# Reshaping a minibinder for a bacterial Fur-family regulator

The target was a bacterial transcriptional regulator of the Fur family. The site combined exposed helical surface, part hydrophobic and part polar, with neighboring loops.

Target sequence: MVRRETKQRQFVLGAVLARSDHPTADMIFNDVHKQDPKISHGTVYRNLNLLCGEGLISHVRVPGADRYDLRTDLHCHIFCVRCRKVTDAPHPYKPYLDEETAKLSGYKIIRHRLIFEGICPECRNEDTAALAYSVIAPGGGRKKETKEFGTR

Starting binder, 68 residues: MSEEEEEEVEELAKDVEEIAEEVDKDDDDYFIEVYKILKERLIAKGNKNAYEYIRLFRPFLFALILSQ

Modelled complex:
């Protein structure tokens, strides 16, 4: 089963490369499981860690479950607090923050990680549509439905 | 697609073909080795859109996995 374990590593890498939505390990597992129904979650986690250690993919630390990214260059991310989607931030990595922090702290700074937290365009559009419906509705008292609709 | 972007895509496709031919097709890590070399070449060129080009070729890279 040496050949099967080698294939499992390739399937895990391929599953990460096939996505641009910063998948969790569970999402990767579901994709690989379709091709290897006997693969365990533990095997998928182990292979993700090996691939990160080899510099082929990277870890993205966000609230909740960690994500995985085919990009290994330093860059920033945006986390949607509503739908929990992760996207690449257009904001470039700022090496001067590392330099300034080293100067002020006396630490040797290796890197920083930056996550913006906000509300994605899709979730913002749902809020706008729900609010517009609430304003149009007779009686004007349906804000509870709009509010609960937007909190999930 | 701009004319410059079309040339970069064509050059990338040629690079993938060269790498795929150089790596031992019987190697258990064939896909991973192709991907490593491709990534190193793209980073070495300093192309700021390197990962977007890798994503553009995702179907080709995925086909290499399935052909194993």
């Amino acid at each position: 089963m040496v050949r099967r374990e080698t294939k499992q590593r390739q399937f895990v890498l391929g599953a990460v490369l096939a996505r641009s939505d910063h998948p969790t390990a569970d999402m990767i597992f579901n994709d690989v499981h379709k091709q290897d129904p006997k693969i365990s979650h533990g095997t998928v986690y182990r292979n993700l860690n090996l691939l990160c250690g080899e510099g082929l993919i990277s870890h993205v630390r966000v609230p909740g479950a960690d994500r995985y990214d085919l990009r290994t260059d330093l860059h920033c991310h945006i986390f949607c607090v509503r739908c929990r989607k992760v996207t690449d931030a257009p904001h470039p990595y700022k090496p001067y923050l590392d330099e300034e922090t080293a100067k002020l702290s006396g630490y040797k700074i290796i890197r920083h990680r930056l996550i913006f937290e906000g509300i994605c365009p899709e979730c913002r559009n749902e809020d706008t549509a729900a609010l517009a419906y609430s304003v149009i509705a007779p009686g004007g008292g349906r804000k509870k439905e709009t509010k609960e609709f937007g909190t999930r | 697609m701009s004319e410059e972007e079309e040339e970069e895509v064509e050059e990338l496709a040629k690079d993938v073909e060269e790498i795929a031919e150089e790596v031992d097709k019987d190697d258990d890590d064939y896909f991973i080795e192709v991907y490593k070399i491709l990534k190193e070449r793209l980073i070495a060129k300093g192309n700021k859109n390197a990962y977007e080009y890798i994503r553009l070729f995702r179907p080709f890279l995925f086909a290499l996995i399935l052909s194993q």

At the outset, binder helix 2 lay along target Gln10, Leu13, Leu17 and Leu56, with the preceding loop near target Arg3 and Arg9. Binder helix 3 ran from the target's Leu70–Asp73 loop to its Phe11. Nothing was measured in the lab: all structures and outcomes were computed.

Each candidate was made from, and compared with, the current lead, initially the starting design. All swaps were in the binder.

## 1. Phe31→Ile/Lys36→Pro

This pair scored below the starting design and was dropped. In helix 2, Phe31 had rested against target Gln10 and Leu13, and Lys36 against Leu56. The candidate could not be placed reliably. Proline may have disrupted the helix, though losing the aromatic ring could also have mattered.

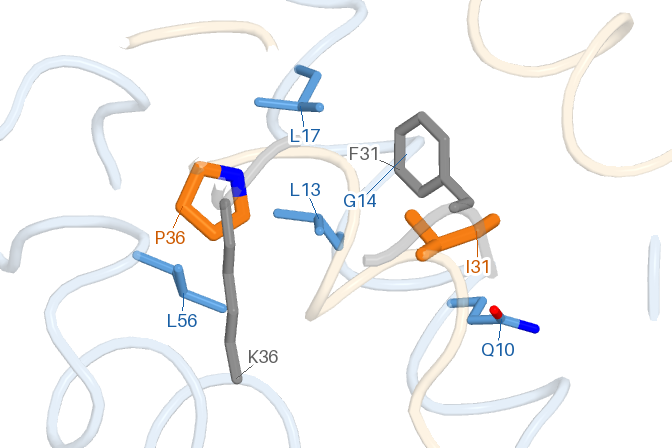
Phe31→Ile/Lys36→Pro near target Gln10, Leu13 and Leu56, with old side chains gray, new ones orange and target residues blue. These views use one predicted model apiece and draw its polar contacts as dashes; the text goes by what most predictions agree on, which may be fewer bonds.

## 2. Gln68→Met

Predicted affinity was essentially unchanged, and the lead stayed. The C-terminal glutamine had touched target Lys7 and shared a backbone hydrogen bond with it, whereas methionine only grazed it. That contact apparently contributed little.

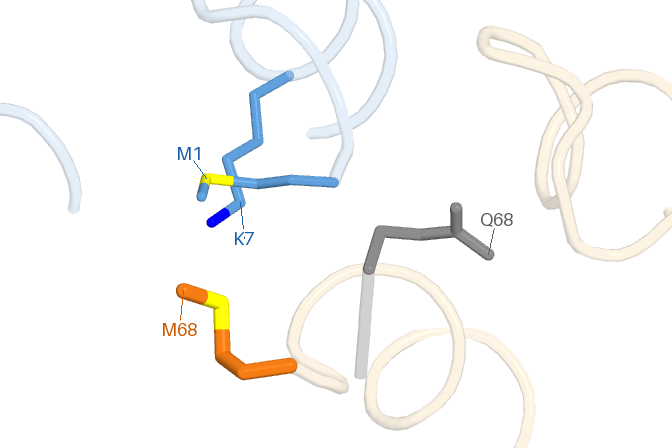
Gln68→Met near target Met1 and Lys7, with the old binder laid onto the new pose.

## 3. Phe31→Tyr

Tyrosine scored about level with phenylalanine and was not adopted. It kept the ring that had met target Gln10 and Leu13 and added a hydroxyl. The modelled pose was uncertain, however, so whether those contacts survived was unclear.

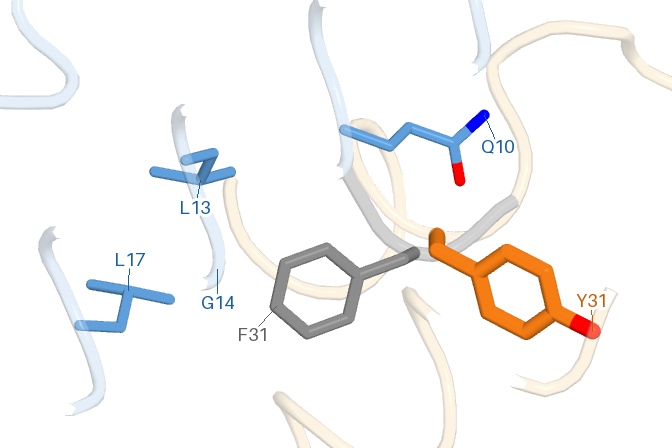
Phe31→Tyr beside target Gln10, Leu13, Gly14 and Leu17.

## 4. Asp29→Leu/Ile65→Leu

The calculation strongly favored this candidate, which became the current lead. Loop residue 29 traded a salt bridge with target Arg9 for contact with Thr6. In helix 3, Leu65 reached target Gln10 as well as Phe11, which isoleucine had already touched. Binder Ile32 also gained a backbone hydrogen bond with Gln10. A closer fit along this target helix may have outweighed the lost charge pair, but this candidate alone could not divide the credit.

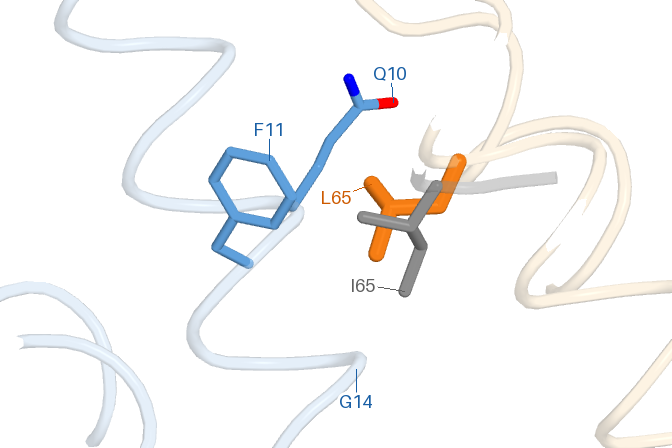
Ile65→Leu beside target Gln10, Phe11 and Gly14.

## 5. Ile32→Trp

Predicted affinity fell sharply, so isoleucine stayed. It had nestled against target Arg9 and Gln10 at the beginning of binder helix 2. With tryptophan, no dependable pose emerged, perhaps because the indole was too bulky to let the helices approach.

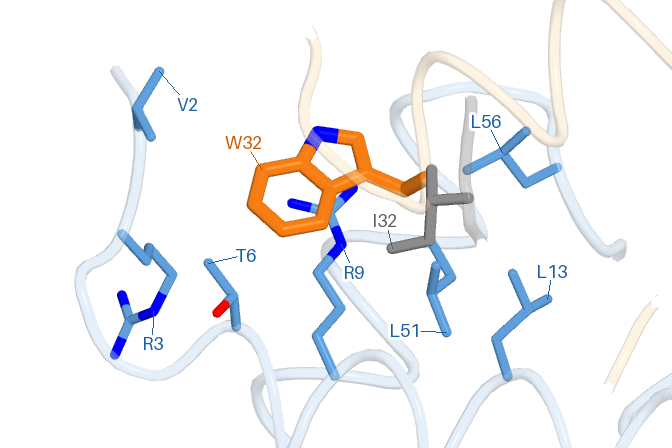
Ile32→Trp amid target Thr6, Arg9, Leu13 and Leu56.

## 6. Leu29→Pro/Tyr51→Asp/Arg55→Gln

The triple swap scored far below the lead and was discarded. Leu29 had touched target Thr6, while in helix 3 Tyr51 had covered the Leu70–Asp73 loop and Arg55 had leaned on Leu70. The new arrangement was unresolved. Putting a small acid in place of a ring near target Asp73 was one plausible cause, but proline could also have strained the binder's loop.

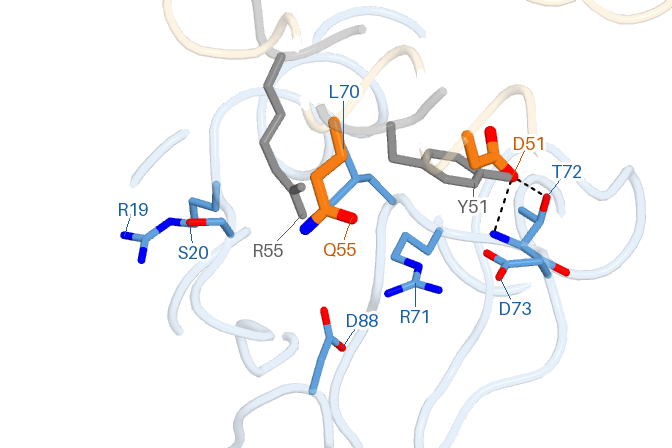
Tyr51→Asp/Arg55→Gln near target Ser20 and the Leu70–Asp73 loop.

## 7. Leu29→Glu/Tyr35→Phe/Leu65→Phe

These swaps were expected to hurt considerably and were not kept. Glu29 still touched target Thr6 and restored the salt bridge to Arg9. Phe35, in helix 2, retained tyrosine's contacts with target Leu13, Leu17 and Leu56 and added Leu70, while Phe65 still met Gln10 and Phe11. The contacts did not explain the loss.

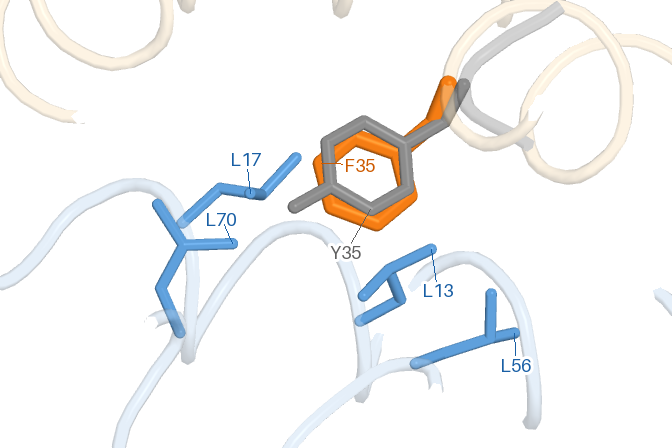
Tyr35→Phe among target Leu13, Leu17, Leu56 and Leu70.

## 8. Asp28→Ser/Tyr51→Lys

The calculation heavily disfavored this pair, leaving the lead in place. Loop residue Asp28 had formed a salt bridge with target Arg3 and contacted Thr6 and Gln10; Tyr51 had spanned Leu70–Asp73. The candidate's placement was unreliable. Serine lacked the charge and lysine the flat ring, so either end of the interface could have suffered.

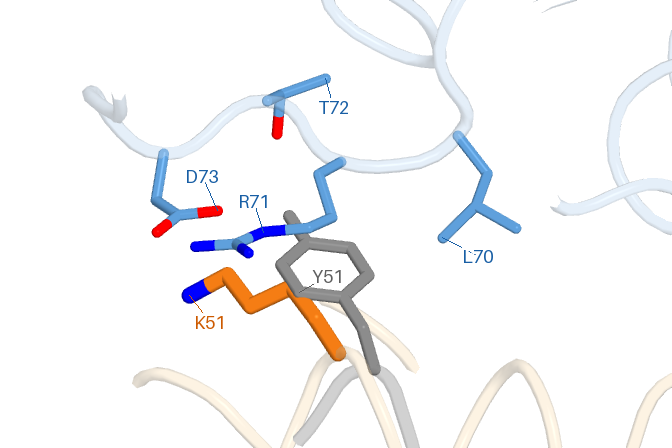
Tyr51→Lys beside target Leu70, Arg71, Thr72 and Asp73.

## 9. Lys36→Arg/Tyr51→Phe

Predicted affinity rose, and this candidate took over as the current lead. Arg36 lay against target Leu56, as lysine had. Phe51 gave up tyrosine's hydrogen bonds to target Thr72 but stayed on Leu70, Arg71 and Asp73. The ring therefore seemed to matter more than its hydroxyl, although the gain could have come from either swap.

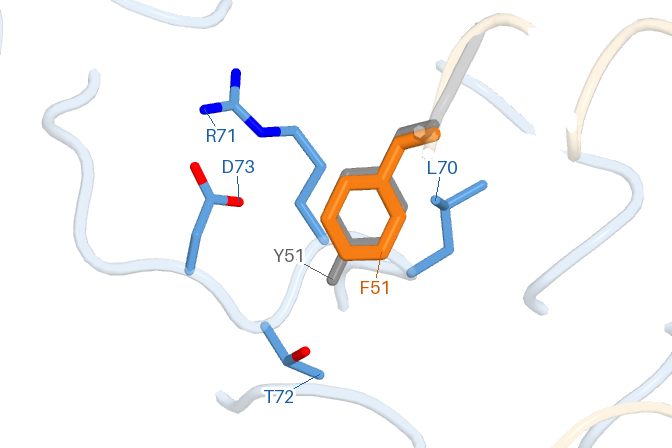
Tyr51→Phe against the target's Leu70–Asp73 loop.

## 10. Tyr53→Leu

This swap was predicted to be neutral and was left behind. Neither side chain at this helix 3 position made lasting contact with the target, consistent with the lack of effect.

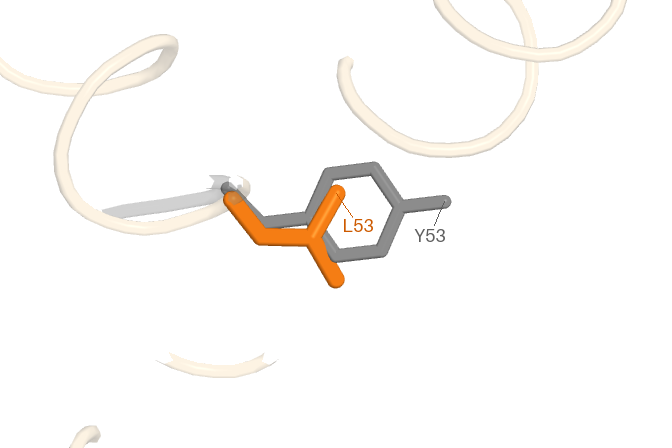
Tyr53→Leu, with no target residue close enough to draw.

## 11. Arg55→Lys

Lysine scored above arginine and was carried forward. Arginine had hydrogen-bonded to target Ser20 and touched Leu70; lysine only brushed both. Meanwhile, binder Arg58, a helical turn away, exchanged its hydrogen bond to the target's Ala18 backbone for bonds to the Arg19 backbone and Ser20. The smaller side chain may have helped by making room for its neighbor.

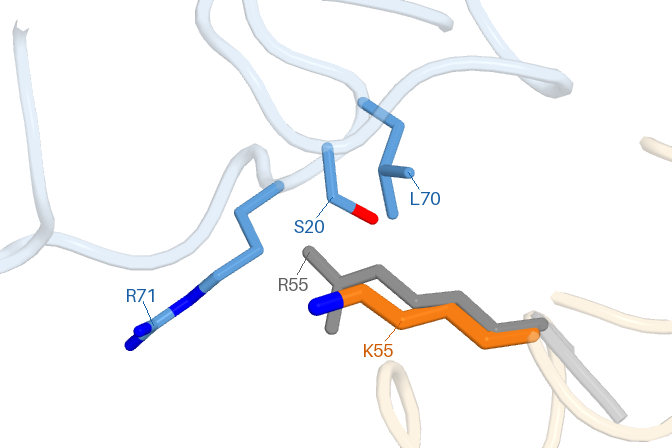
Arg55→Lys near target Ser20, Leu70 and Arg71.

## 12. Leu64→Tyr

Predicted affinity was much lower with tyrosine, and leucine remained. Neither residue steadily contacted the target, yet binder Arg58 lost its hydrogen bonds to Arg19 and Ser20. The effect looked indirect, possibly a disturbance in how helix 3 sat within the binder.

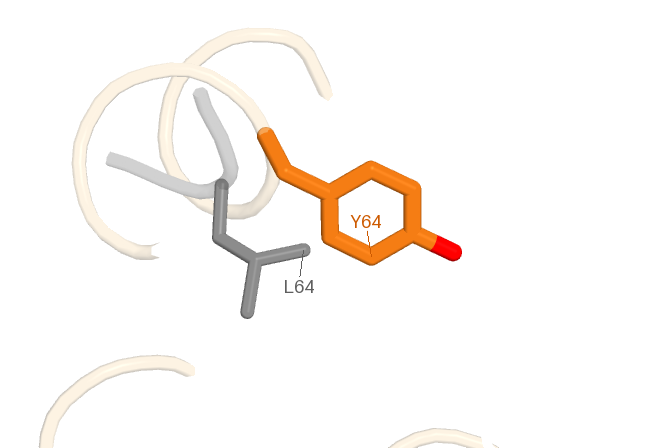
Leu64→Tyr, with no target residue within drawing range.

## 13. Arg58→Tyr

This swap was expected to hurt badly and was rejected. Arg58 had hydrogen-bonded to target Ser20 and the backbone of Leu17 and Arg19. Tyrosine instead lay against Gly14, Leu17 and Ala18, bonding to the Gly14 backbone. Arginine's guanidinium can donate hydrogen bonds in several directions, which probably suited the exposed oxygens at the end of this target helix better than a phenol did.

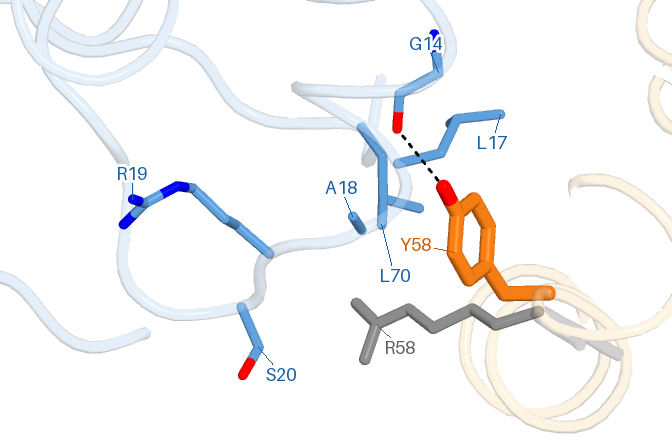
Arg58→Tyr beside target Gly14 and Leu17–Ser20.

## 14. Glu11→Lys/Glu52→Lys/Phe57→Leu

The calculation favored this set, making it the current lead. Position 11 sat in helix 1 and the others in helix 3, and none held a steady target contact before or after. Binder Phe51 did gain contact with target Thr72. Reduced negative charge or altered internal packing might have helped, but the contacts offered no clear explanation.

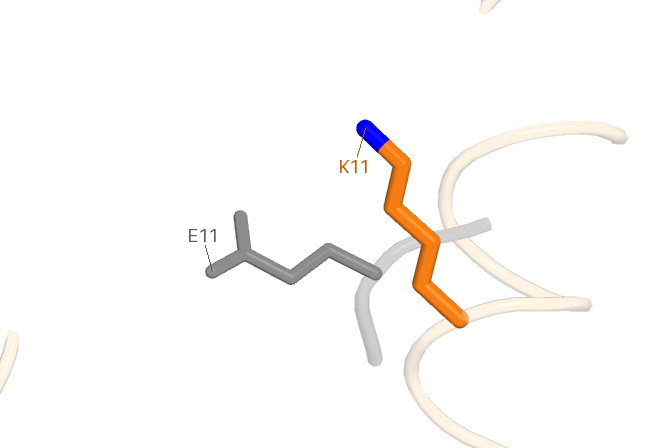
Glu11→Lys, with no target residue near enough to show.

## 15. Leu29→Ile/Leu65→Gln/Leu66→Lys

This candidate scored below the lead and was set aside. Ile29 preserved the contact with target Thr6. Gln65 hydrogen-bonded to the target's Gln10 backbone, but both it and Lys66 left Phe11, which the leucines had covered. Binder Arg58 also lost its bond to Arg19. Withdrawing hydrophobic cover from an aromatic ring was a likely cost, though no swap was isolated.

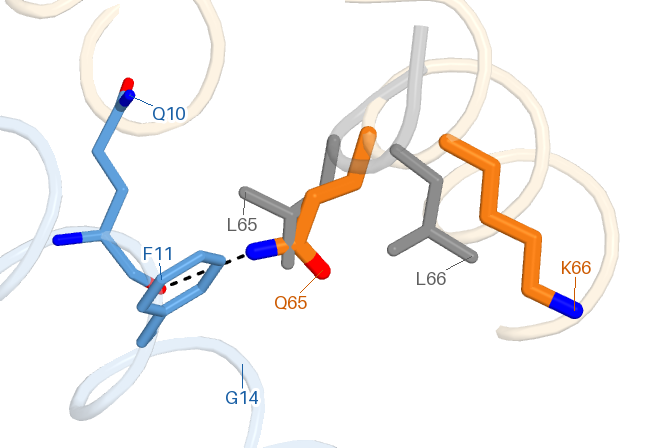
Leu65→Gln/Leu66→Lys near target Gln10, Phe11 and Gly14.

## 16. Phe51→Leu

Leucine was disfavored by the calculation, so phenylalanine stayed. The smaller side chain reached target Leu70 and Arg71 but no longer Thr72 or Asp73. Binder Lys55 also left Leu70, and Lys39 shifted its backbone hydrogen bonding from target Gly55 to Leu56 and Leu70. Hydrophobicity alone seemed insufficient without the breadth of a ring.

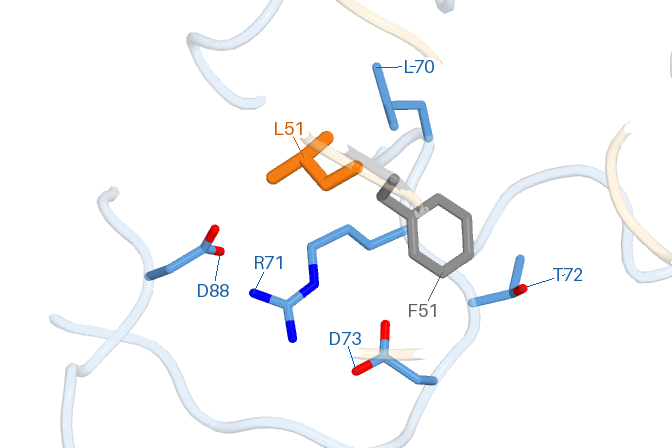
Phe51→Leu beside the target's Leu70–Asp73 loop and Asp88.

## 17. Lys55→Met/Leu65→Ile

The pair scored well below the lead and went no further. Met55 touched target Leu70 as lysine had, but Ile65 slipped off Gln10 and Phe11, just skimming Gly14. Binder Asp28 lost its backbone hydrogen bond with Gln10, and Arg58 its bonds to Arg19 and Ser20, suggesting a wider shift across the site.

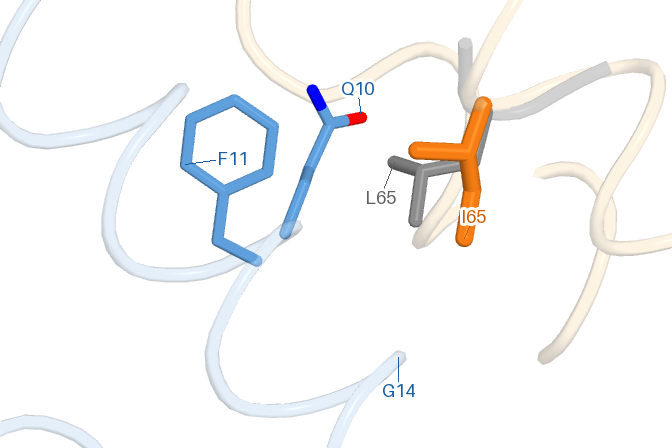
Leu65→Ile near target Gln10, Phe11 and Gly14.

## 18. Leu65→Ile

On its own, this swap lowered predicted affinity and was not retained. Isoleucine kept target Phe11 but lost Gln10, and binder Asp28 again lost its bond to Gln10. Leucine branches farther from the backbone, which may have given it better reach. The result suggested that Leu65 had contributed to candidate 4's gain, and that Met55 had deepened candidate 17's larger loss.

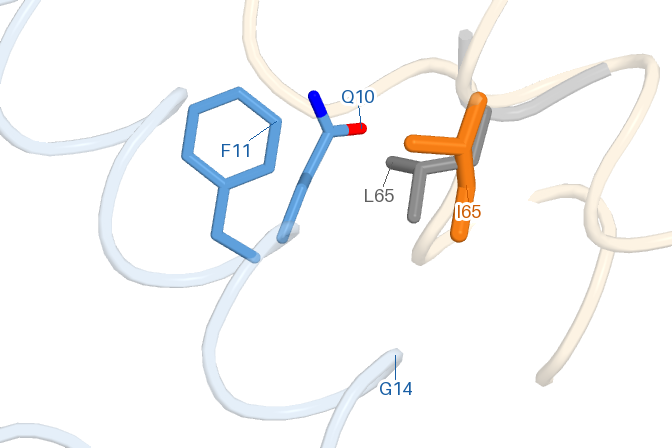
Leu65→Ile beside target Gln10, Phe11 and Gly14.

## What the predictions favor at this site

Candidate 14 was the best overall, scoring far above the start with a confidently modelled interface. It carried Glu11→Lys/Asp29→Leu/Lys36→Arg/Tyr51→Phe/Glu52→Lys/Arg55→Lys/Phe57→Leu/Ile65→Leu.

Final binder: MSEEEEEEVEKLAKDVEEIAEEVDKDDDLYFIEVYRILKERLIAKGNKNAFKYIKLLRPFLFALLLSQ

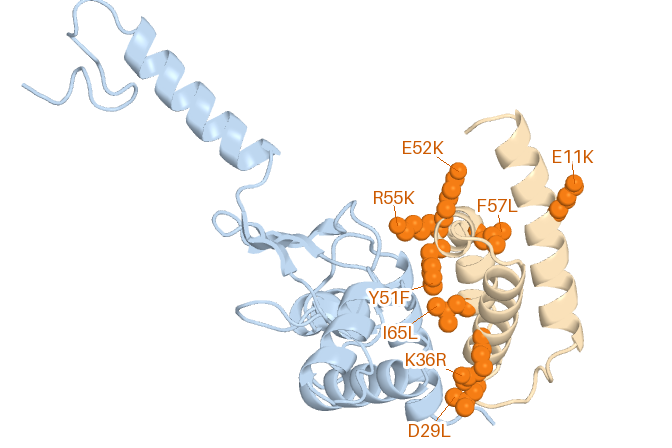
The final complex, with the target pale blue, the binder pale orange and side chains differing from the start as orange spheres.

The predictions favored a hydrophobic core along the target's helical surface. Binder Phe31 and Tyr35 covered target Leu13 and Leu17, the compact Ile32 fitted against Arg9 and Gln10, and Phe62 met Leu17 and Ala18. Target Phe11 was best served by leucines at binder positions 65 and 66, and the Leu70–Asp73 loop by an aromatic ring at 51, with no hydroxyl required.

Around that core, the clearest polar preferences were arginine at binder position 58, bonding to the target's Leu17–Ser20 turn, and lysine at 55. The final model also paired binder Asp28 with target Arg3, Arg36 with Glu54, and Lys39 with Gly55 and Thr72, although none of these was tested alone. Leu29 lay against target Thr6, and a salt bridge to Arg9 appeared dispensable.

The calculations argued against tryptophan at 32, leucine at 51, tyrosine at 58, isoleucine at 65 and, despite its lack of target contact, tyrosine at 64. With less certainty, because they came in combinations, they also disfavored proline at 29 or 36, a charge at 51, methionine at 55 and polar side chains facing target Phe11.